User: The target is the anti-sigma F factor antagonist from Carboxydothermus: MEKEVKNKVLFVRITGEVDLKEADRLRREVDEIIENYPVKDIVFNLKNVDFIDSSGLGVILGRFKKIRSLGGRVYLASTNEKIKKILELSGFFRIMKGISREEEVWEEKAYEA

The starting minibinder is: SDEEFEELSEKFLHVFYKYDAITESNDDGPHLISSAREQLRDLLDRLLKSIAHGDSDYEEYIKLLDRFEKLLE

Computed backbone of the complex, before any changes:
Amino acid sequence: MEKEVKNKVLFVRITGEVDLKEADRLRREVDEIIENYPVKDIVFNLKNVDFIDSSGLGVILGRFKKIRSLGGRVYLASTNEKIKKILELSGFFRIMKGISREEEVWEEKAYEA
Amino acid sequence: SDEEFEELSEKFLHVFYKYDAITESNDDGPHLISSAREQLRDLLDRLLKSIAHGDSDYEEYIKLLDRFEKLLE
């Protein structure tokens, strides 16, 4: 997992499966960054994610609730067809923005400005 | 059908939002609540796995989610 903060956007680049063990680590590391850095928005880069279970969905949703309370948005980037279907069915695209590449977040923020 | 899928998606998000709130409330509650939380997690993971494998029995999943929601209430 790789993490980068740029212009108040936290990029979280996940690889593999997001199961219970990985979800706990992801939660702690993302929360630590949110607490210690000026973060308003999050981009979850899911390009290399092969599967996500309810624990992984919970981490994403919990971070959505936290970011939303700060007036920010959560973006879900580069999903493959399997992950996209999981996110579509779970309703996550109803409240989070799907983007093809993480760099598109800058276009989305410029539109809102 | 598109209508069934949209209904399932809306219901899943609604129920999962409530489930997540309970899961984040990690207080020392009654052991019944803890056991129900495990059962609900197992149900959600089975639903996700079935959907990931291309199962399209949306009406059945909507019914399961309705029962799931009652356990959260």

Where does it sit?

Reply: On a mostly helical surface, where the target's hydrophobic Leu57, Leu61, Leu89 and Phe92 lie among charged residues such as Asp53, Arg63, Lys65 and Arg94. All structures here are computed, and their effects on binding are predicted rather than measured.

User: If we introduce Phe12His and Phe16Val into the binder, should we expect improvement?

Reply: No, expect a large decline. Phe12 rests against target Ser90, and Phe16 against a patch including Leu57, Leu61 and Phe92. The variant has no reliable placement, possibly because a more polar ring and a shorter side chain cover these surfaces poorly.

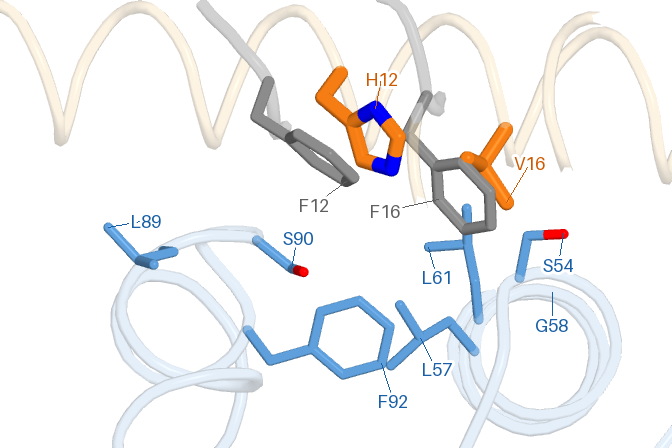
Phe12His and Phe16Val near target Leu57, Leu61, Ser90 and Phe92, with old side chains gray, new ones orange and target residues blue. Here and below, any dashes link polar atoms that lie close in one sampled model; the discussion ignores those that don't recur across predictions.

User: Do Phe5Met and Asp45Lys weaken or strengthen the predicted grip?

Reply: They are predicted to weaken it greatly. Phe5 touches target Glu88 and Leu89, while Asp45 hydrogen-bonds to target Ser54. Lysine could relieve repulsion from target Asp53, yet no convincing complex emerges, so the ring or those hydrogen bonds may matter more.

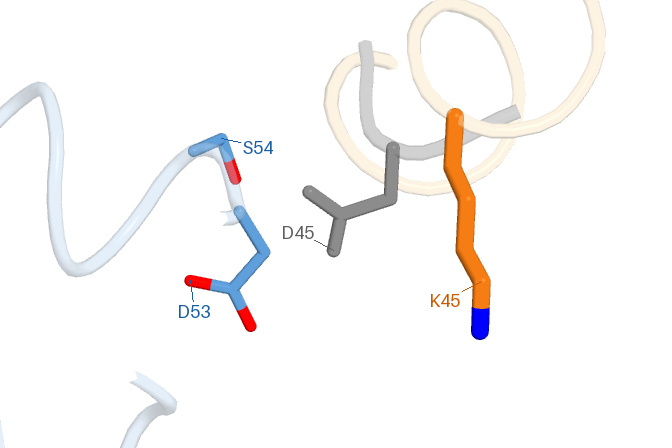
Asp45Lys overlaid on the earlier pose, beside target Asp53 and Ser54.

User: Would Asp20Glu, Arg41Lys and Ile51Leu be a gain or a loss?

Reply: A predicted gain, making this variant the reference, the design that further substitutions build on. The longer Glu20 keeps the salt bridge to target Lys65 and also reaches Gly58 and Gly62. Lys41 pairs with target Asp53, whereas arginine only grazes the surface. Leu51 retains contact with target Leu89. No substitution can be credited alone.

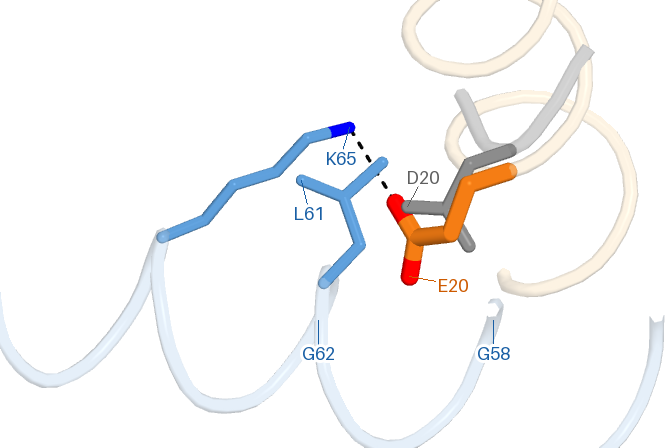
Asp20Glu with target Gly58, Leu61, Gly62 and Lys65.

User: How does Leu51Asp stack up against the reference?

Reply: Far behind in predicted binding, with no dependable pose. Leu51 lies against target Leu89, and burying a carboxylate against that hydrocarbon is probably costly.

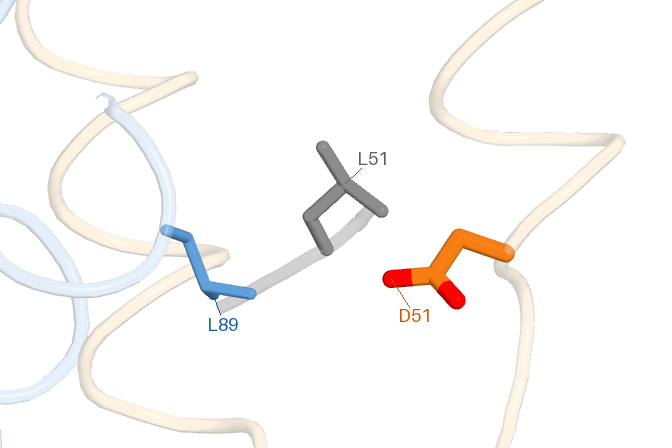
Leu51Asp overlaid on the earlier pose, beside target Leu89.

User: Is weaker binding expected from Ser9Gly with Phe16Tyr?

Reply: Yes, much weaker binding is predicted, and the placement becomes uncertain. Ser9 hydrogen-bonds to target Arg94 and the Glu88 backbone. Glycine lacks its hydroxyl and may loosen the helix, while tyrosine brings a hydroxyl to Phe16's largely hydrophobic patch.

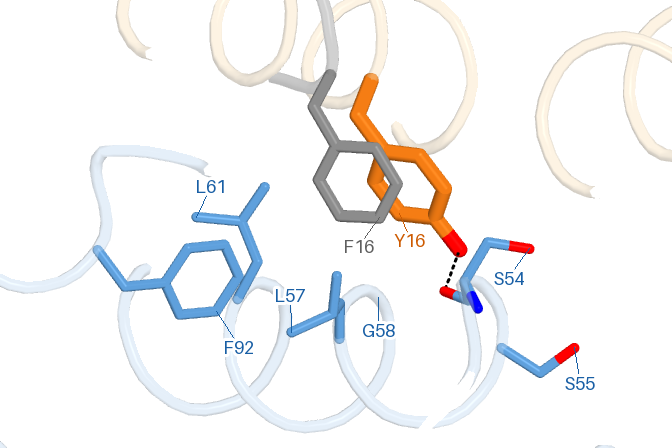
Phe16Tyr among target Ser54, Leu57, Gly58, Leu61 and Phe92.

User: Imagine the reference with Ser9Ile, Tyr17Ile and Leu44Tyr. How would its modelled affinity compare?

Reply: Predicted affinity is far lower, without a credible pose. Isoleucine cannot make Ser9's side-chain hydrogen bonds, Tyr17's ring is gone, and tyrosine may crowd target Ser54 where Leu44 fits. Any could be responsible.

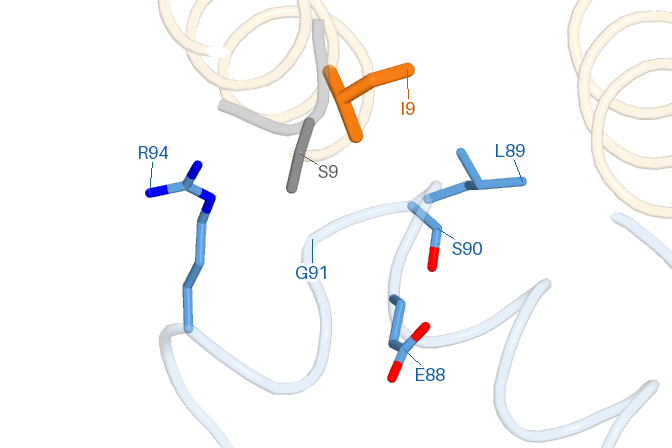
Ser9Ile overlaid on the earlier pose, near target Glu88, Leu89 and Arg94.

User: Should we expect Ser9Gln to improve the binder?

Reply: Yes, improvement is expected, and this becomes the reference. Glutamine keeps the hydrogen bonds to target Arg94 and the Glu88 backbone while adding contact with Leu89. Its length apparently supplies packing without sacrificing a polar tip. Nearby, binder Phe12 gains contact with target Leu89, though binder Glu6 loses its links to Arg94.

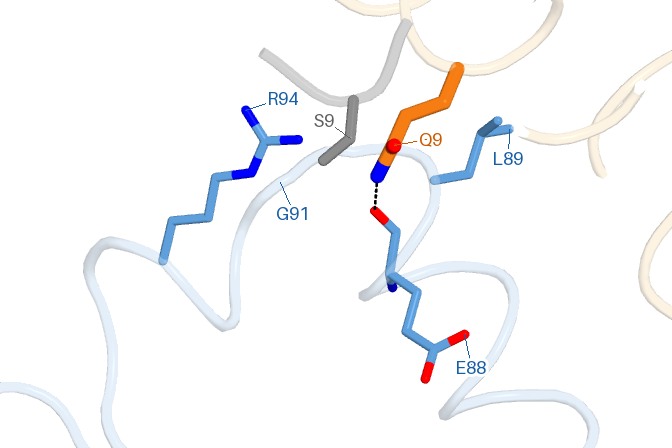
Ser9Gln with target Glu88, Leu89, Gly91 and Arg94.

User: Is Leu8Phe expected to weaken or strengthen the grip?

Reply: It weakens the predicted grip. Leu8 nestles against target Leu89, which the ring only brushes. Binder Leu47 also loses that contact, and binder Lys41 its hydrogen bond to target Ser54, suggesting that the bulk disturbs the fit.

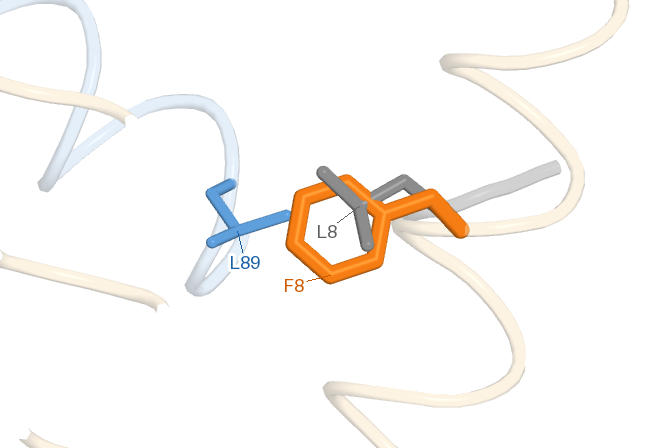
Leu8Phe beside target Leu89.

User: Are Leu44Asn, Leu51Val and Tyr58Asp a gain or a loss?

Reply: A large predicted loss, leaving the placement unresolved. In the reference, Leu44 meets target Ser54, Leu51 meets target Lys85 and Leu89, and Tyr58 hardly reaches Lys85. Shorter or more polar replacements probably erode that packing.

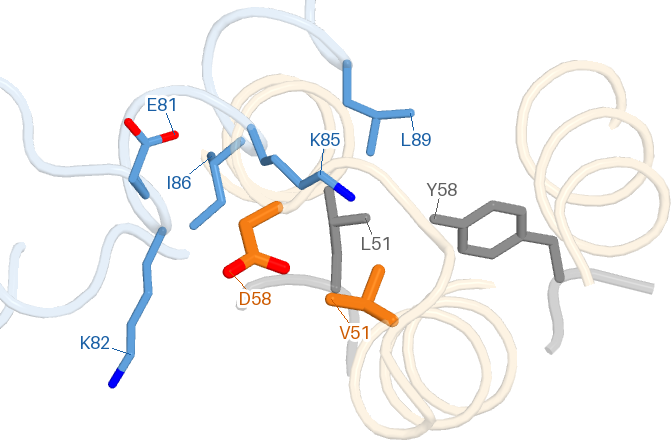
Leu51Val and Tyr58Asp overlaid on the earlier pose, near target Lys85, Ile86 and Leu89.

User: How does a variant with Phe5Leu, Gln9Tyr and Glu24Tyr stack up?

Reply: Far behind the reference in the predictions. It replaces Phe5's ring against target Leu89, Gln9's hydrogen-bonding amide and Glu24's charge, here paired with target Lys65. Without a trustworthy pose, the cause stays open.

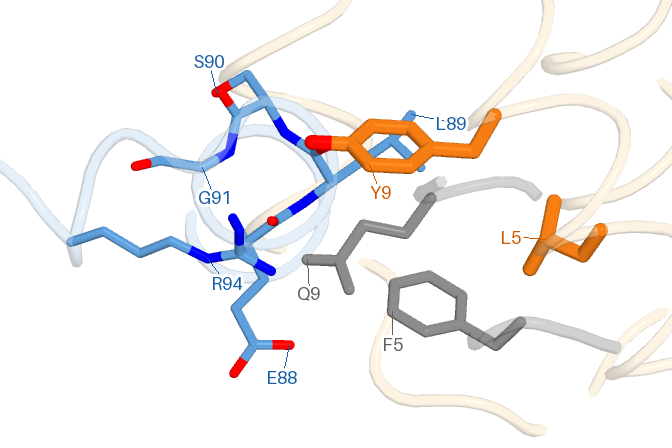
Gln9Tyr and Phe5Leu overlaid on the earlier pose, near target Glu88, Leu89 and Arg94.

User: Is weaker binding predicted with Phe12Tyr, Leu44Met and Leu51Arg?

Reply: Yes, far weaker binding is expected, with no settled arrangement. Phe12 and Leu51 both touch target Leu89, which probably suits a hydroxyl or charge poorly. Methionine may also alter the fit against target Ser54.

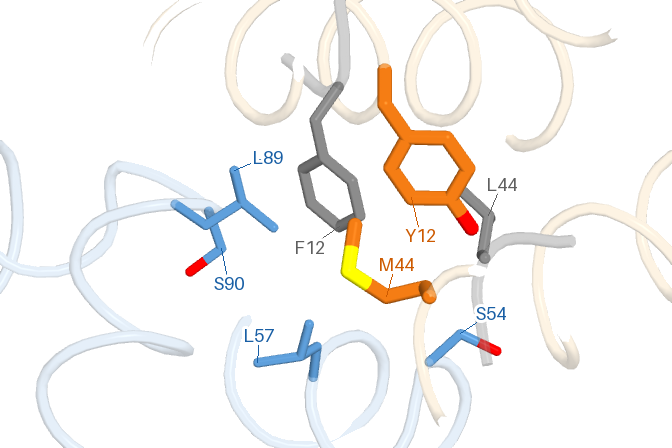
Phe12Tyr and Leu44Met overlaid on the earlier pose, near target Ser54, Leu57, Leu89 and Ser90.

User: Imagine only Gln9Tyr, Glu20Leu and Leu44Asn differing from the reference. How would predicted affinity compare?

Reply: Computed affinity is much lower, and no clear pose emerges. Tyrosine may not reproduce Gln9's hydrogen bonds, but the variant also changes Glu20 against target Gly58 and Leu61, and Leu44 against Ser54, so the effects cannot be separated.

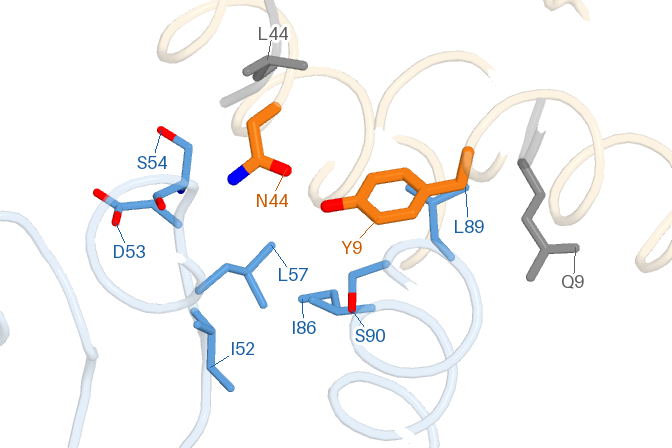
Gln9Tyr and Leu44Asn overlaid on the earlier pose, near target Asp53, Ser54, Leu89 and Ser90.

User: If we introduce Phe16Pro and Leu47Ile, should we expect improvement?

Reply: No, expect a steep decline. Phe16 contacts target Leu57, and Leu47 target Leu89. The variant cannot be placed reliably. Proline plausibly disrupts the binder's first helix, though isoleucine's different branching may contribute.

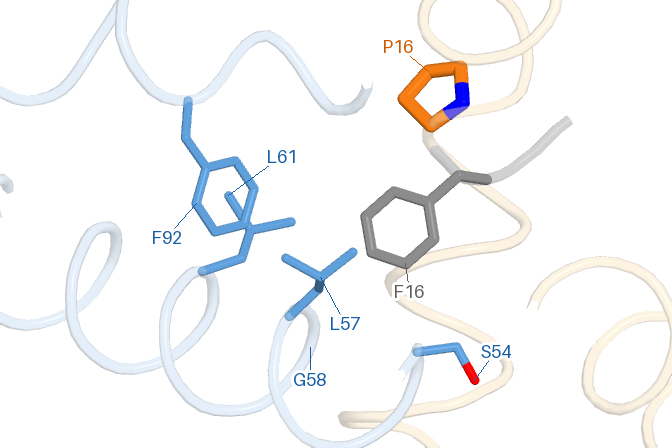
Phe16Pro overlaid on the earlier pose, near target Leu57, Leu61 and Phe92.

User: Do Phe16Leu and Pro30Asp weaken or strengthen the modelled grip?

Reply: They strengthen the predicted grip, and both enter the reference. The pose shifts, and Leu16 touches target Ser54, Leu57, Gly58, Leu61 and Phe92, a patch where Phe16's contact had narrowed to Leu57. Binder Glu10 gains a salt bridge to target Arg94 as Gln9 loses its hydrogen bond there. Leucine may fit better, but Asp30, in a loop without lasting target contact, could contribute indirectly.

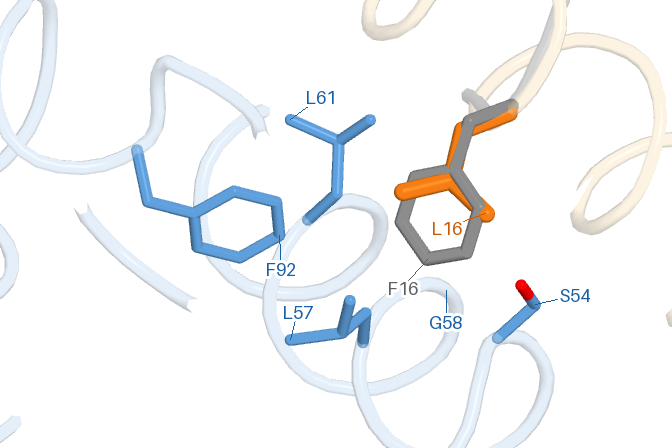
Phe16Leu with the old binder overlaid on the new pose, among target Ser54, Leu57, Gly58, Leu61 and Phe92.

User: Would Glu6Arg be a gain or a loss?

Reply: Neither, by prediction, so the reference stays. Glu6 scarcely reaches target Arg94, while arginine lies against it. The added contact may be offset by their like charges and the loss of binder Glu10's salt bridge.

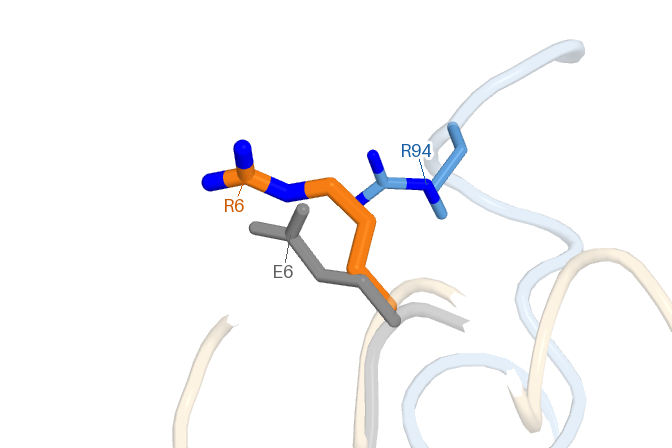
Glu6Arg beside target Arg94.

User: How does Glu6Arg with Tyr17Ser stack up?

Reply: Roughly level in predicted binding, and neither is kept. Arg6 again meets target Arg94. Tyr17's packing against target Leu61, Gly62 and Lys65 gives way to a serine hydrogen bond with Lys65, which may compensate.

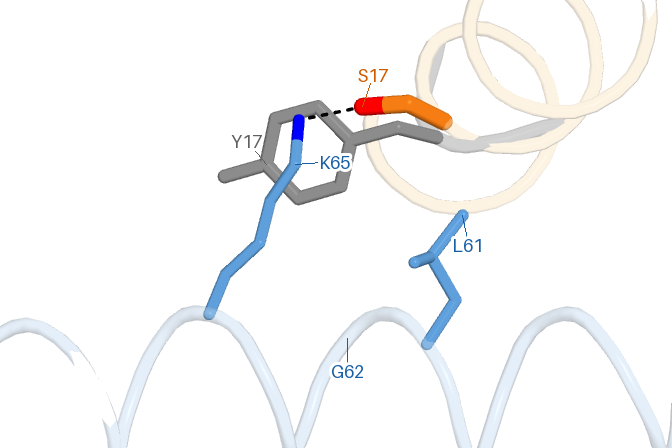
Tyr17Ser with target Leu61, Gly62 and Lys65.

User: Would weaker binding be expected from Phe12Gly, Leu13Lys and Glu20Lys?

Reply: Yes, far weaker binding is predicted, with no convincing placement. Glycine removes the ring against target Ser90, and Lys13 puts charge where leucine meets target Leu61, Phe92 and Ile95. Lys20 reverses a charge now paired with target Arg27 and Arg63. Each is plausibly harmful.

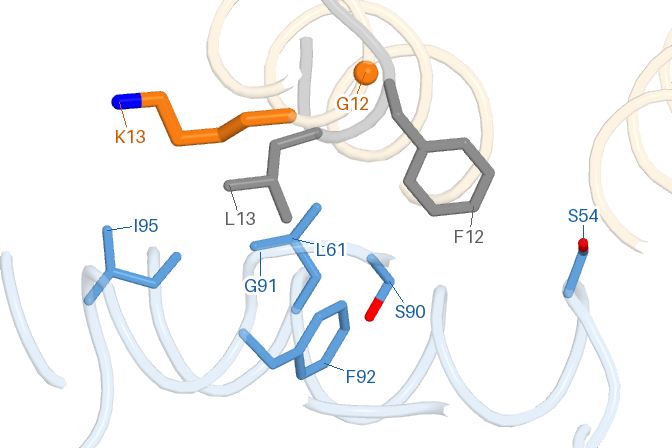
Leu13Lys and Phe12Gly overlaid on the earlier pose, near target Leu61, Ser90, Phe92 and Ile95.

User: Imagine the reference with Glu6Arg and Glu24Val. How would its computed affinity compare?

Reply: Predicted affinity is comparable, so the reference stands. Arg6 again lies against target Arg94, and Val24 only skims target Arg27. Glu24 pairs with target Arg63 but also sits near Asp31, so losing both attraction and repulsion may balance out.

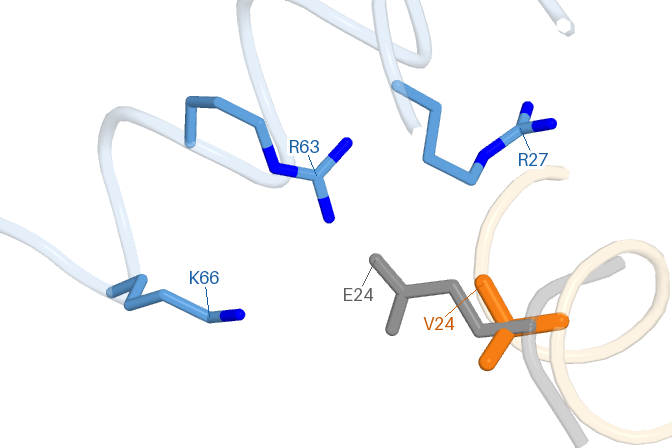
Glu24Val near target Arg27, Arg63 and Lys66.

User: Which design is best overall?

Reply: The one carrying Ser9Gln, Phe16Leu, Asp20Glu, Pro30Asp, Arg41Lys and Ile51Leu, with a confidently modelled interface and far better predicted binding than the start: SDEEFEELQEKFLHVLYKYEAITESNDDGDHLISSAREQLKDLLDRLLKSLAHGDSDYEEYIKLLDRFEKLLE

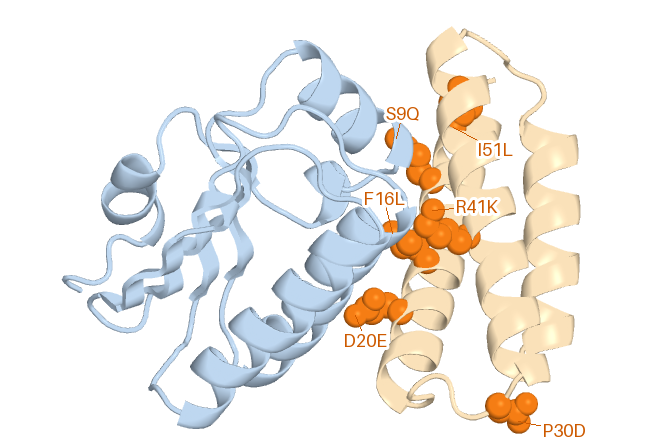
The final complex, with the target pale blue, the binder pale orange and side chains differing from the start as orange spheres.

User: What does this target want from a binder?

Reply: The predictions favor a hydrophobic center: binder Leu13 and Leu16 against target Leu61 and Phe92, binder Phe12 against Ser90, and binder Phe5 and Leu51 against Leu89. Around it they favor matched polar groups: binder Gln9 at the target's Glu88 backbone, Glu20 near target Arg27 and Arg63, Lys41 opposite target Asp53, and Asp45 at target Ser54. Binder positions 6, 17 and 24 tolerate some change.

They disfavor aspartate at binder position 51 and phenylalanine at 8. Less certainly, because those substitutions come in combinations, they disfavor valine, tyrosine or proline at 16, glycine, isoleucine or tyrosine at 9, lysine at 13 or 20, and replacing Phe12 or Leu44.